Interviewer: A phenylalanine at the very end of the target's chain forms part of this binding site, alongside strands and helices. The target is an ACT domain-containing protein: MLLKQISVFAENRRGAIMDITGVLFNAGVNLRAISIADTTDFGVVRLIVDKRKEALTALRENGMTVKETDVVALAVDDTPGAFHNALKALTESGIMVEYSYGFVSPIGEGATIILKCDDQEKALGCLTAKGFKLLTADDVKF

The starting design is a 64-residue minibinder: RRKVSARFTERPLRINGKDYKQVSATFRYDGVPLELALLQDPDGSSAEARRKLVRIFRRLARIN

Modelled complex:
């Protein structure tokens, strides 16, 4: 099962991320994951939320450029080498990982890894067949 | 023990009406960047957060 990520394309300026989280808060949207990928000219803020359509509407109404992206989420609690093994499985199937980010549990040693690949459906099938624990949007949390 | 190279960042975030400090580390593994992040209270220990991120990356990447 693929998750929908919201990507917000913002100028790389102070306050841009707080503007985004403020818009979501005012729209009653709960943020479940955030990753910030910076370049020299702009940043991409990647979000997973509980109310995706409301988030898209609010962000667009506030003049932000947004898109949706399919991603895969993995639980990697106590499995040593889980990231290594996932990359190996994908590479052996001819799938390229475009980017990845993860969230470390505040309690314990668990983590959630988000993957964006060149072929998301094939990546989903590959990782499922290899026994990785795939998460739904409701499972992804800080 | 093999050294792990990481680029660390910190930023304040207000999420769902609450203030946090996000501590992030970007690692490279076989040419693939992986960003790991955690949230802590704004006055939390950045050094502890960085150590935890490295420890978890080592486990995920099988680096001793």
């Amino acid at each position: 099962m693929l998750l929908k990520q919201i990507s917000v394309f913002a100028e790389n300026r102070r306050g841009a991320i707080m503007d985004i989280t403020g818009v979501l808060f005012n729209a009653g949207v709960n943020l479940r994951a955030i990753s910030i990928a910076d370049t020299t000219d702009f940043g991409v803020v990647r979000l997973i939320v509980d109310k995706r359509k409301e988030a898209l509407t609010a962000l667009r109404e506030n003049g932000m450029t947004v898109k949706e992206t399919d991603v895969v989420a993995l639980a990697v609690d106590d499995t040593p080498g889980a990231f290594h093994n996932a990359l190996k499985a994908l590479t052996e199937s001819g799938i390229m990982v475009e980017y990845s980010y993860g969230f470390v549990s505040p309690i314990g040693e668990g983590a959630t890894i988000i993957l964006k690949c060149d072929d998301q459906e094939k990546a989903l099938g590959c990782l499922t067949a290899k026994g990785f624990k795939l998460l739904t949007a409701d499972d992804v949390k800080f | 023990r093999r050294k792990v190279s990481a680029r660390f960042t910190e930023r304040p975030l207000r999420i769902n009406g609450k203030d946090y400090k996000q501590v992030s580390a970007t690692f490279r593994y076989d040419g693939v960047p992986l960003e790991l992040a955690l949230l802590q209270d704004p006055d939390g220990s950045s050094a502890e957060a960085r150590r935890k991120l490295v420890r978890i990356f080592r486990r995920l990447a099988r680096i001793n």

How are swaps in the binder judged?

Designer: All structures and outcomes here are computed predictions, not measurements. Each step modifies the incumbent, the best design so far, and is compared with it.

Interviewer: Is it correct to say that Pro12→Tyr/Glu35→Gln outperforms the starting design?

Designer: Correct, it is predicted to, and it becomes the incumbent. On the binder's third strand, Gln35 keeps the hydrogen bonds to target Ser35, Ser100 and Gly102, and trades packing against target Tyr101 for a bond to the Ile36 backbone. An amide can donate hydrogen bonds where a carboxylate cannot, which may explain the gain. Position 12 only grazes target Met18 either way, but neither swap is isolated.

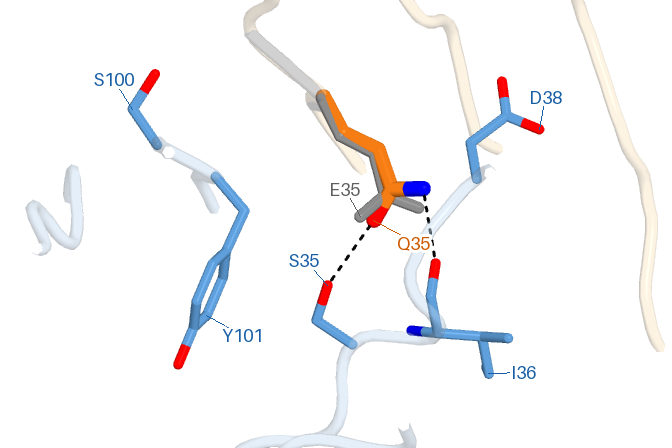
Glu35→Gln, with the old side chain gray, the new one orange, and target residues including Ser35, Ile36 and Tyr101 blue. Each close-up shows one of several predicted models, with close polar atoms joined by dashes; only those that persist from model to model count as bonds in the text.

Interviewer: Does Val32→Ile/Arg62→Lys do anything to binding at all?

Designer: Not really; it's predicted to be neutral, so the incumbent stays. On the third strand, isoleucine meets target Leu87 and Val97 just as valine does. In the binder's tail, Lys62 keeps target Gly81 but loses His84.

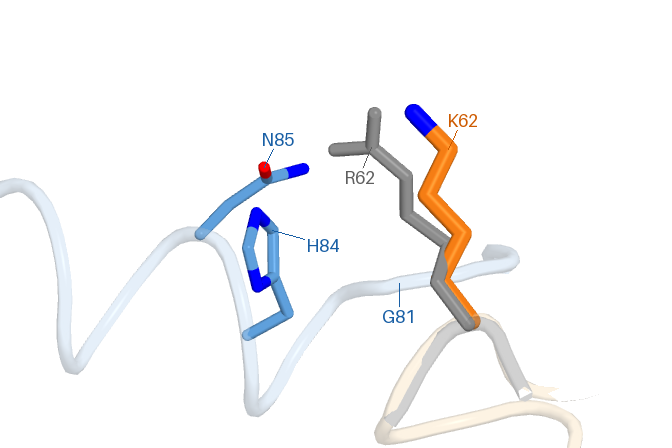
Arg62→Lys beside target Gly81, His84 and Asn85.

Interviewer: How's binding affected by Arg11→Tyr/Leu53→Met?

Designer: Negatively, in the prediction. On the first strand, Tyr11 keeps target Ile36 and adds Ile17, but on the helix, Met53 only brushes target Val104, where leucine rests snugly. Binder Asn16 also stops packing against target Leu31. Either swap could be responsible.

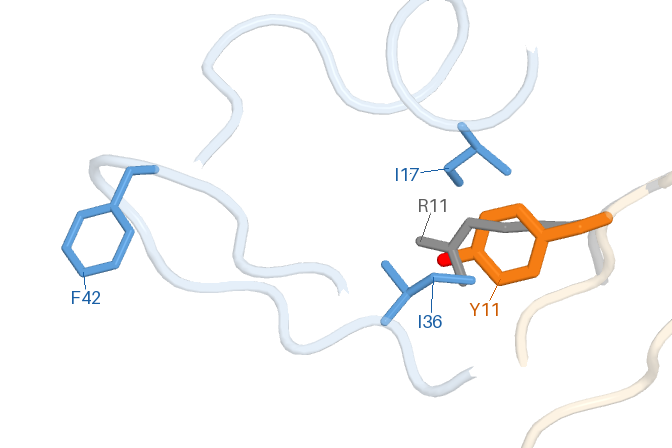
Arg11→Tyr with target Ile17, Ile36 and Phe42.

Interviewer: Would Leu39→Phe likely compromise the binder's hold?

Designer: Unlikely; the hold is expected to tighten, and the swap is kept. Leucine, on the third strand, reaches only the target's terminal Phe142, whereas phenylalanine also reaches Ile34 and Phe103. The larger ring probably fills this hydrophobic patch more completely. Binder Tyr20 now settles against target Phe142 too.

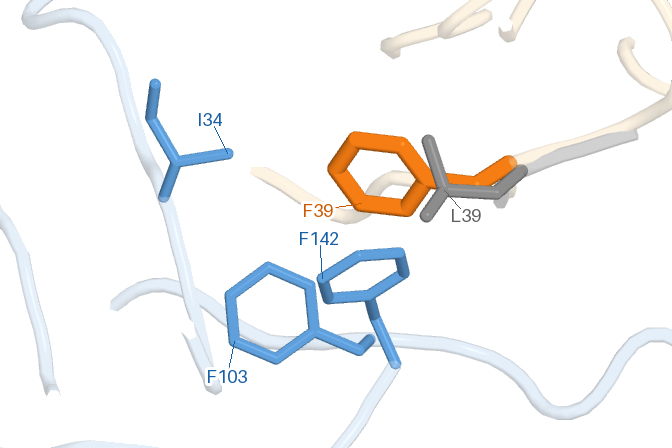
Leu39→Phe among target Ile34, Phe103 and Phe142.

Interviewer: If the Arg14→Tyr variant were made, would it lose grip?

Designer: No, its modelled grip stays the same, as does the incumbent. This first-strand position keeps its backbone hydrogen bond to target Thr21 and exchanges packing against Met18 for Phe25, apparently an even trade.

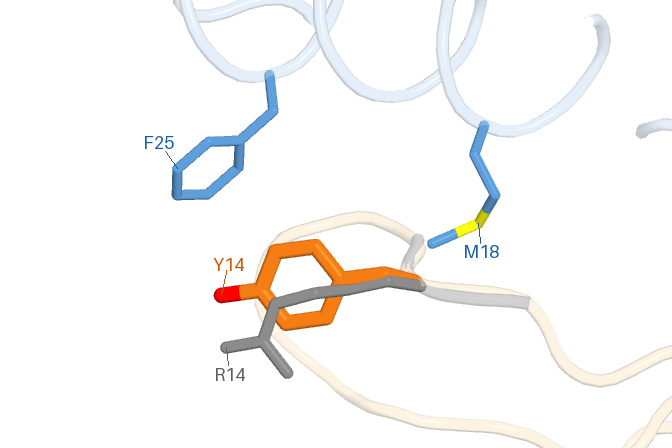
Arg14→Tyr near target Met18 and Phe25.

Interviewer: Is Pro33→Gln/Leu36→Gln harmful or helpful to the complex?

Designer: Harmful, by prediction. Both third-strand positions keep their target partners, Ser100 for position 33 and Gly102 and Val104 for 36, so their own contacts don't explain it. Some contacts elsewhere disappear, including binder Leu13 against target Ile17. Losing proline's rigidity or burying a polar amide might be the cost.

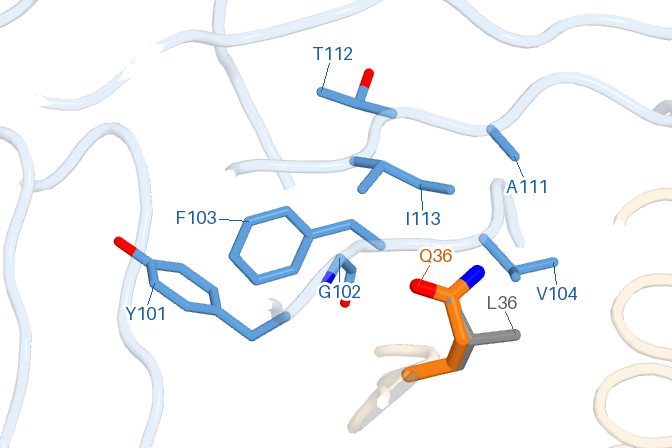
Leu36→Gln beside target Gly102, Val104 and Ile113.

Interviewer: Is it correct that Thr9→Arg outperforms the incumbent?

Designer: No, predicted performance is on par, so threonine stays. It has no steady target partner on the first strand, while arginine forms a salt bridge with target Asp38. Such bridges often barely repay the cost of shedding water.

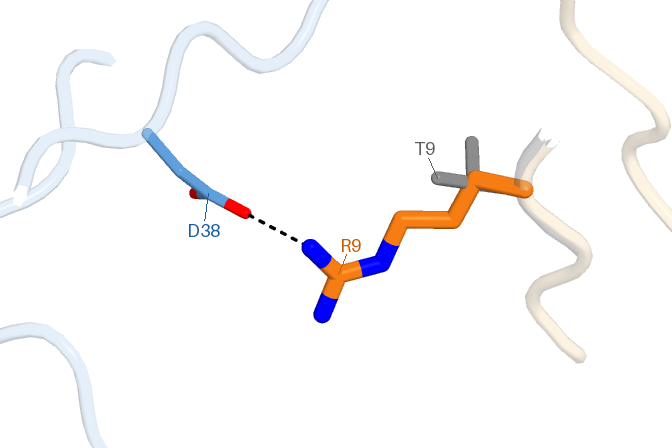
Thr9→Arg with target Asp38.

Interviewer: Does Tyr20→Arg/Arg59→Val do anything to binding?

Designer: Yes, it weakens predicted binding. On the second strand, position 20 loses target Phe142. On the helix, short, uncharged Val59 gives up the salt bridge to target Glu109, hydrogen bonds to the Asp78 and Glu109 backbones, and packing against Pro80. Both losses may matter.

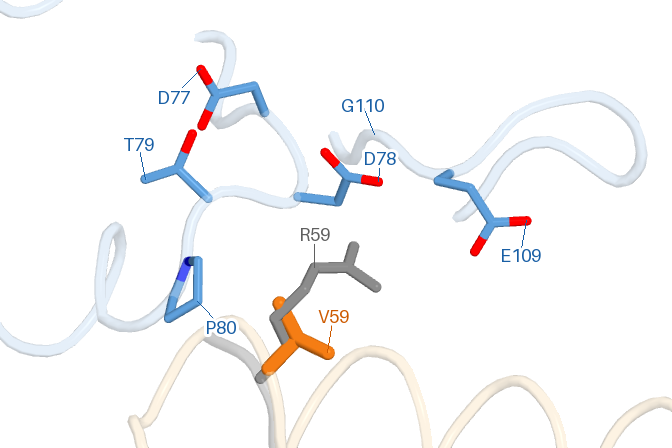
Arg59→Val near target Asp78, Pro80 and Glu109.

Interviewer: How's binding affected by Ile56→Val?

Designer: It isn't, really, in the prediction, and isoleucine stays. The shorter helix residue loses target Glu109 but still covers Val104, which seems sufficient.

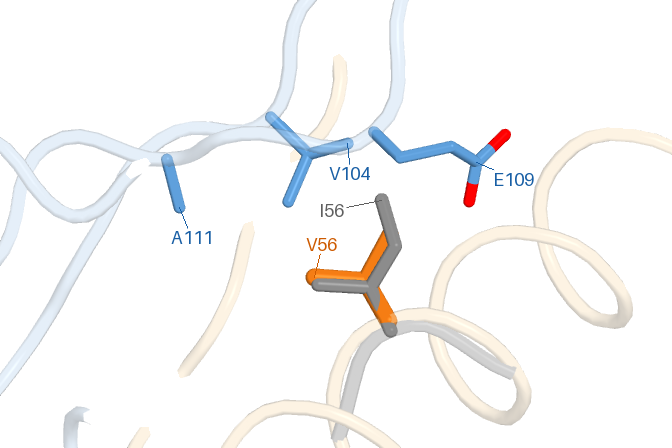
Ile56→Val with target Val104, Glu109 and Ala111.

Interviewer: Would Val32→Phe/Leu60→Ile compromise the hold?

Designer: Unlikely; the computed hold is about the same, and neither is kept. Phe32 adds target Leu87 relative to this incumbent, and Ile60, on the helix, adds packing against target Phe83. Binder Gln35 loses its backbone bond to target Ser100, perhaps offsetting those gains.

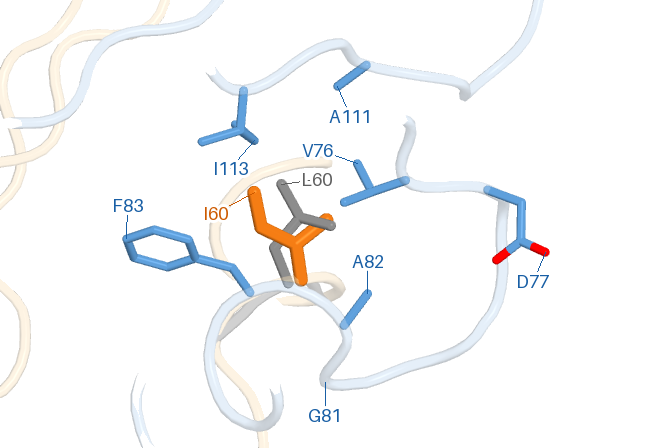
Leu60→Ile among target Val76, Ala82 and Phe83.

Interviewer: Would a Tyr29→Leu/Arg59→Tyr variant lose grip?

Designer: No, its predicted grip is level, so the incumbent stands. On the second strand, Leu29 still touches target Phe83, His84 and Leu87, without the hydrogen bond to His84. Tyr59 loses the bridge to target Glu109 but lies against Thr79 and Pro80, so packing may compensate here.

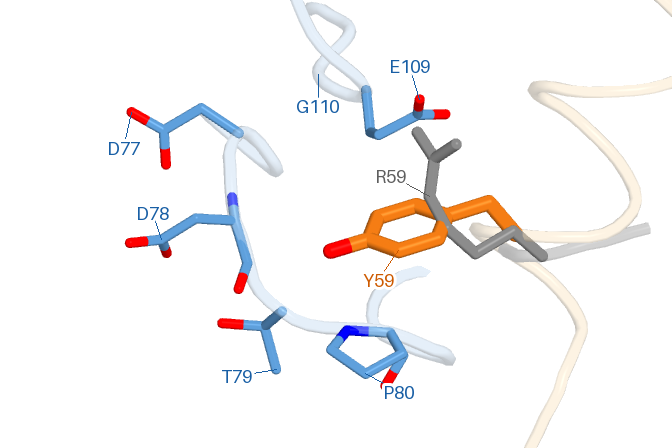
Arg59→Tyr beside target Thr79, Pro80 and Glu109.

Interviewer: Is Tyr29→His/Asp30→Met harmful or helpful?

Designer: Helpful, as modelled, and both join the incumbent. His29 keeps target Phe83 and the hydrogen bond to His84 but releases Leu87. In the adjoining binder loop, Met30 covers target His84 and Leu87, where aspartate has no steady contact. The pair plausibly shares the polar and hydrophobic work, though the credit can't be divided.

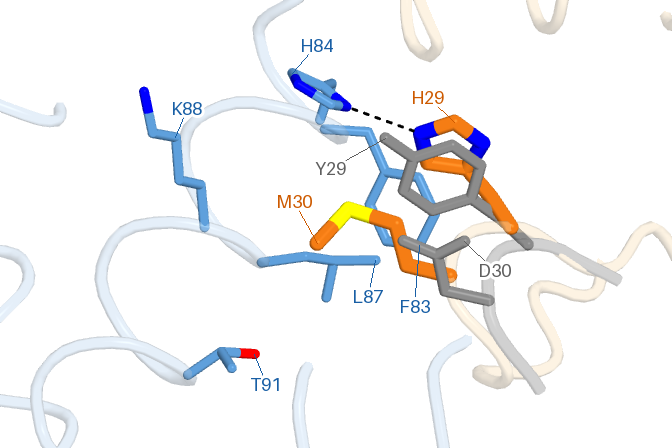
Tyr29→His/Asp30→Met with target Phe83, His84 and Leu87.

Interviewer: Is it correct to say that Leu36→Ile/Arg59→Asn outperforms this incumbent?

Designer: No, it is predicted to underperform by a wide margin. Asn59 retains only its backbone bond to target Gly81. Ile36 shifts from target Gly102 and Val104 to Phe103, and binder Lys52 loses target Val104, Ser105 and Pro106. Both the binder's strand and its helix seem disturbed.

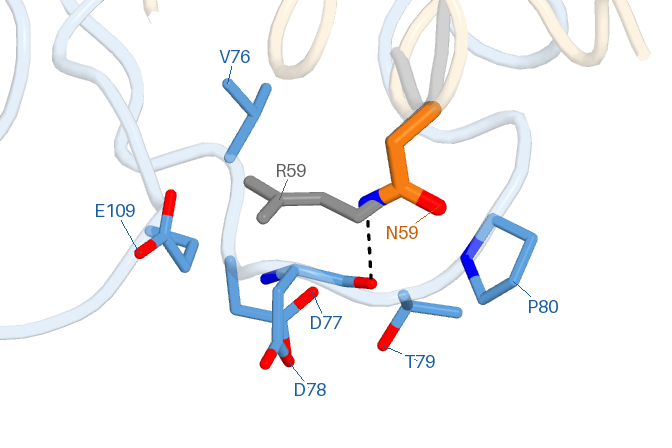
Arg59→Asn near target Asp77, Pro80 and Glu109.

Interviewer: Does Ile15→Ser/Ile56→Val do anything at all?

Designer: Yes, computed binding weakens. On the first strand, Ile15 nestles against target Leu31 and Phe142, which small, polar serine hardly reaches. Val56 keeps its contacts here and is neutral alone in an earlier incumbent, so serine is the likelier cause.

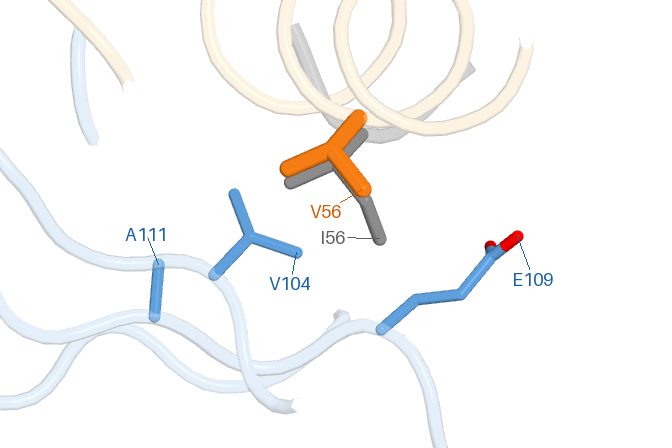
Ile56→Val beside target Val104 and Glu109.

Interviewer: How's binding affected by Asn16→Val/Leu34→Gln?

Designer: Very negatively, in the prediction. The binder can't be placed reliably, so its new contacts are unknown. In the incumbent, loop residue Asn16 hydrogen-bonds to target Asn30 and the Leu31 backbone, while third-strand Leu34 sits among target Phe83, Ser100, Tyr101 and Ile113. Valine's side chain can't make those bonds, and glutamine probably suits that greasy pocket poorly.

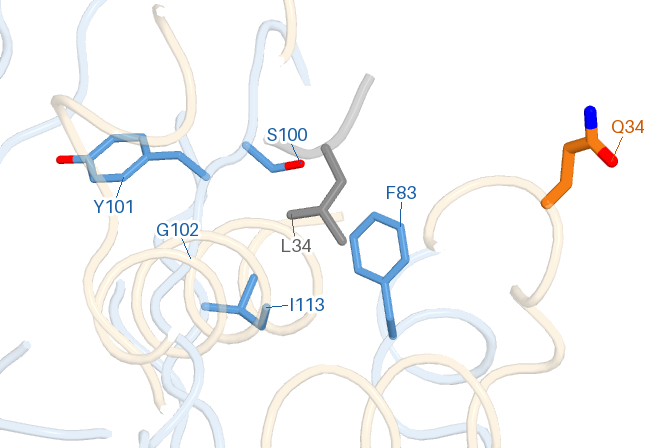
Leu34→Gln, laid onto the incumbent's pose, with target Phe83, Tyr101 and Ile113.

Interviewer: Would Asn16→Tyr/His29→Asn likely compromise the hold?

Designer: Yes, the predicted hold suffers greatly, again with no trustworthy placement. Tyrosine removes the small amide that bonds to target Asn30 and Leu31, and asparagine removes the ring against target Phe83 and His84. Both unplaceable variants replace binder Asn16, which suggests it matters without proving it.

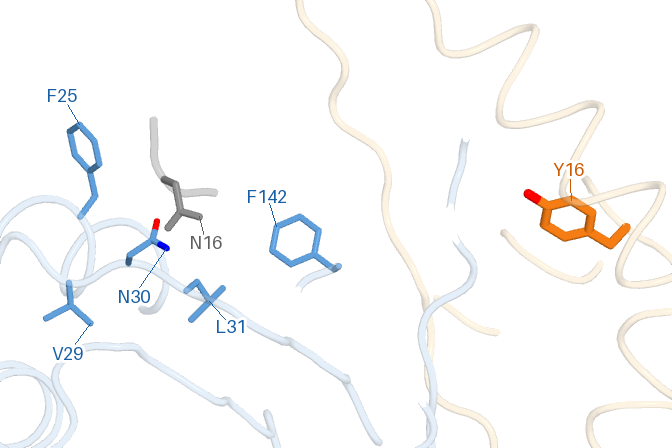
Asn16→Tyr, laid onto the incumbent's pose, with target Asn30, Leu31 and Phe142.

Interviewer: If Arg55→Lys/Arg59→Phe were made, would it lose grip?

Designer: Yes, its modelled grip loosens sharply. Both helix arginines form salt bridges with target Glu109. Lys55 finds no steady partner, and Phe59 lies along target Asp78, Thr79 and Pro80. Since the Tyr59 variant is tolerated with Arg55 present, losing both bridges may be the problem.

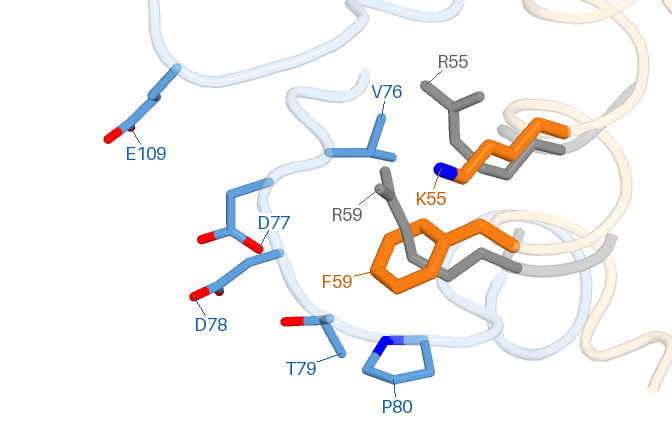
Arg55→Lys/Arg59→Phe with target Asp78, Pro80 and Glu109.

Interviewer: Which design comes out best?

Designer: The one carrying Pro12→Tyr/Tyr29→His/Asp30→Met/Glu35→Gln/Leu39→Phe, which has a confidently modelled interface and is predicted to bind far better than the start: RRKVSARFTERYLRINGKDYKQVSATFRHMGVPLQLALFQDPDGSSAEARRKLVRIFRRLARIN

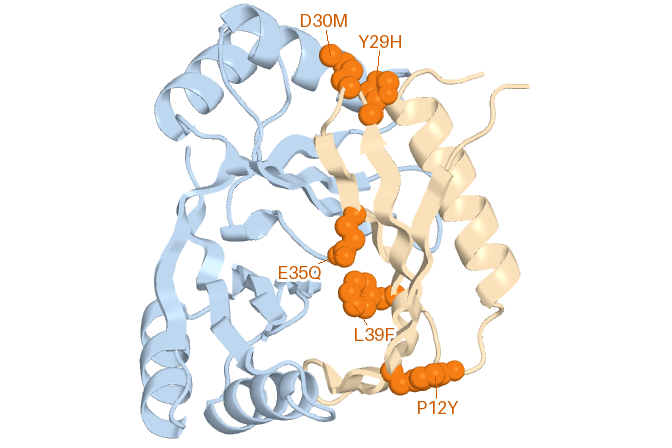
The final complex, with the target pale blue, the binder pale orange and side chains that differ from the start as orange spheres.

Interviewer: So what does this target want from a binder?

Designer: The predictions favor a strand, binder positions 33 to 37, pairing with the backbone of target Ser100, Gly102 and Val104, with leucines at 34 and 36 and glutamine at 35. Around target Phe142 they favor hydrophobic bulk: most clearly phenylalanine at 39, and probably binder Ile15 and Tyr20. They also favor a small amide at 16, histidine and methionine at 29 and 30 against the target's His84 helix, and arginines at 55 and 59 facing target Glu109.

Most of this rests on paired swaps, so individual roles are tentative. Added contacts at 9, 32 or 60 bring no predicted gain. The changes to avoid appear to be polar side chains at 15, 34 or 36, replacing binder Asn16, and leaving target Glu109 without a salt bridge.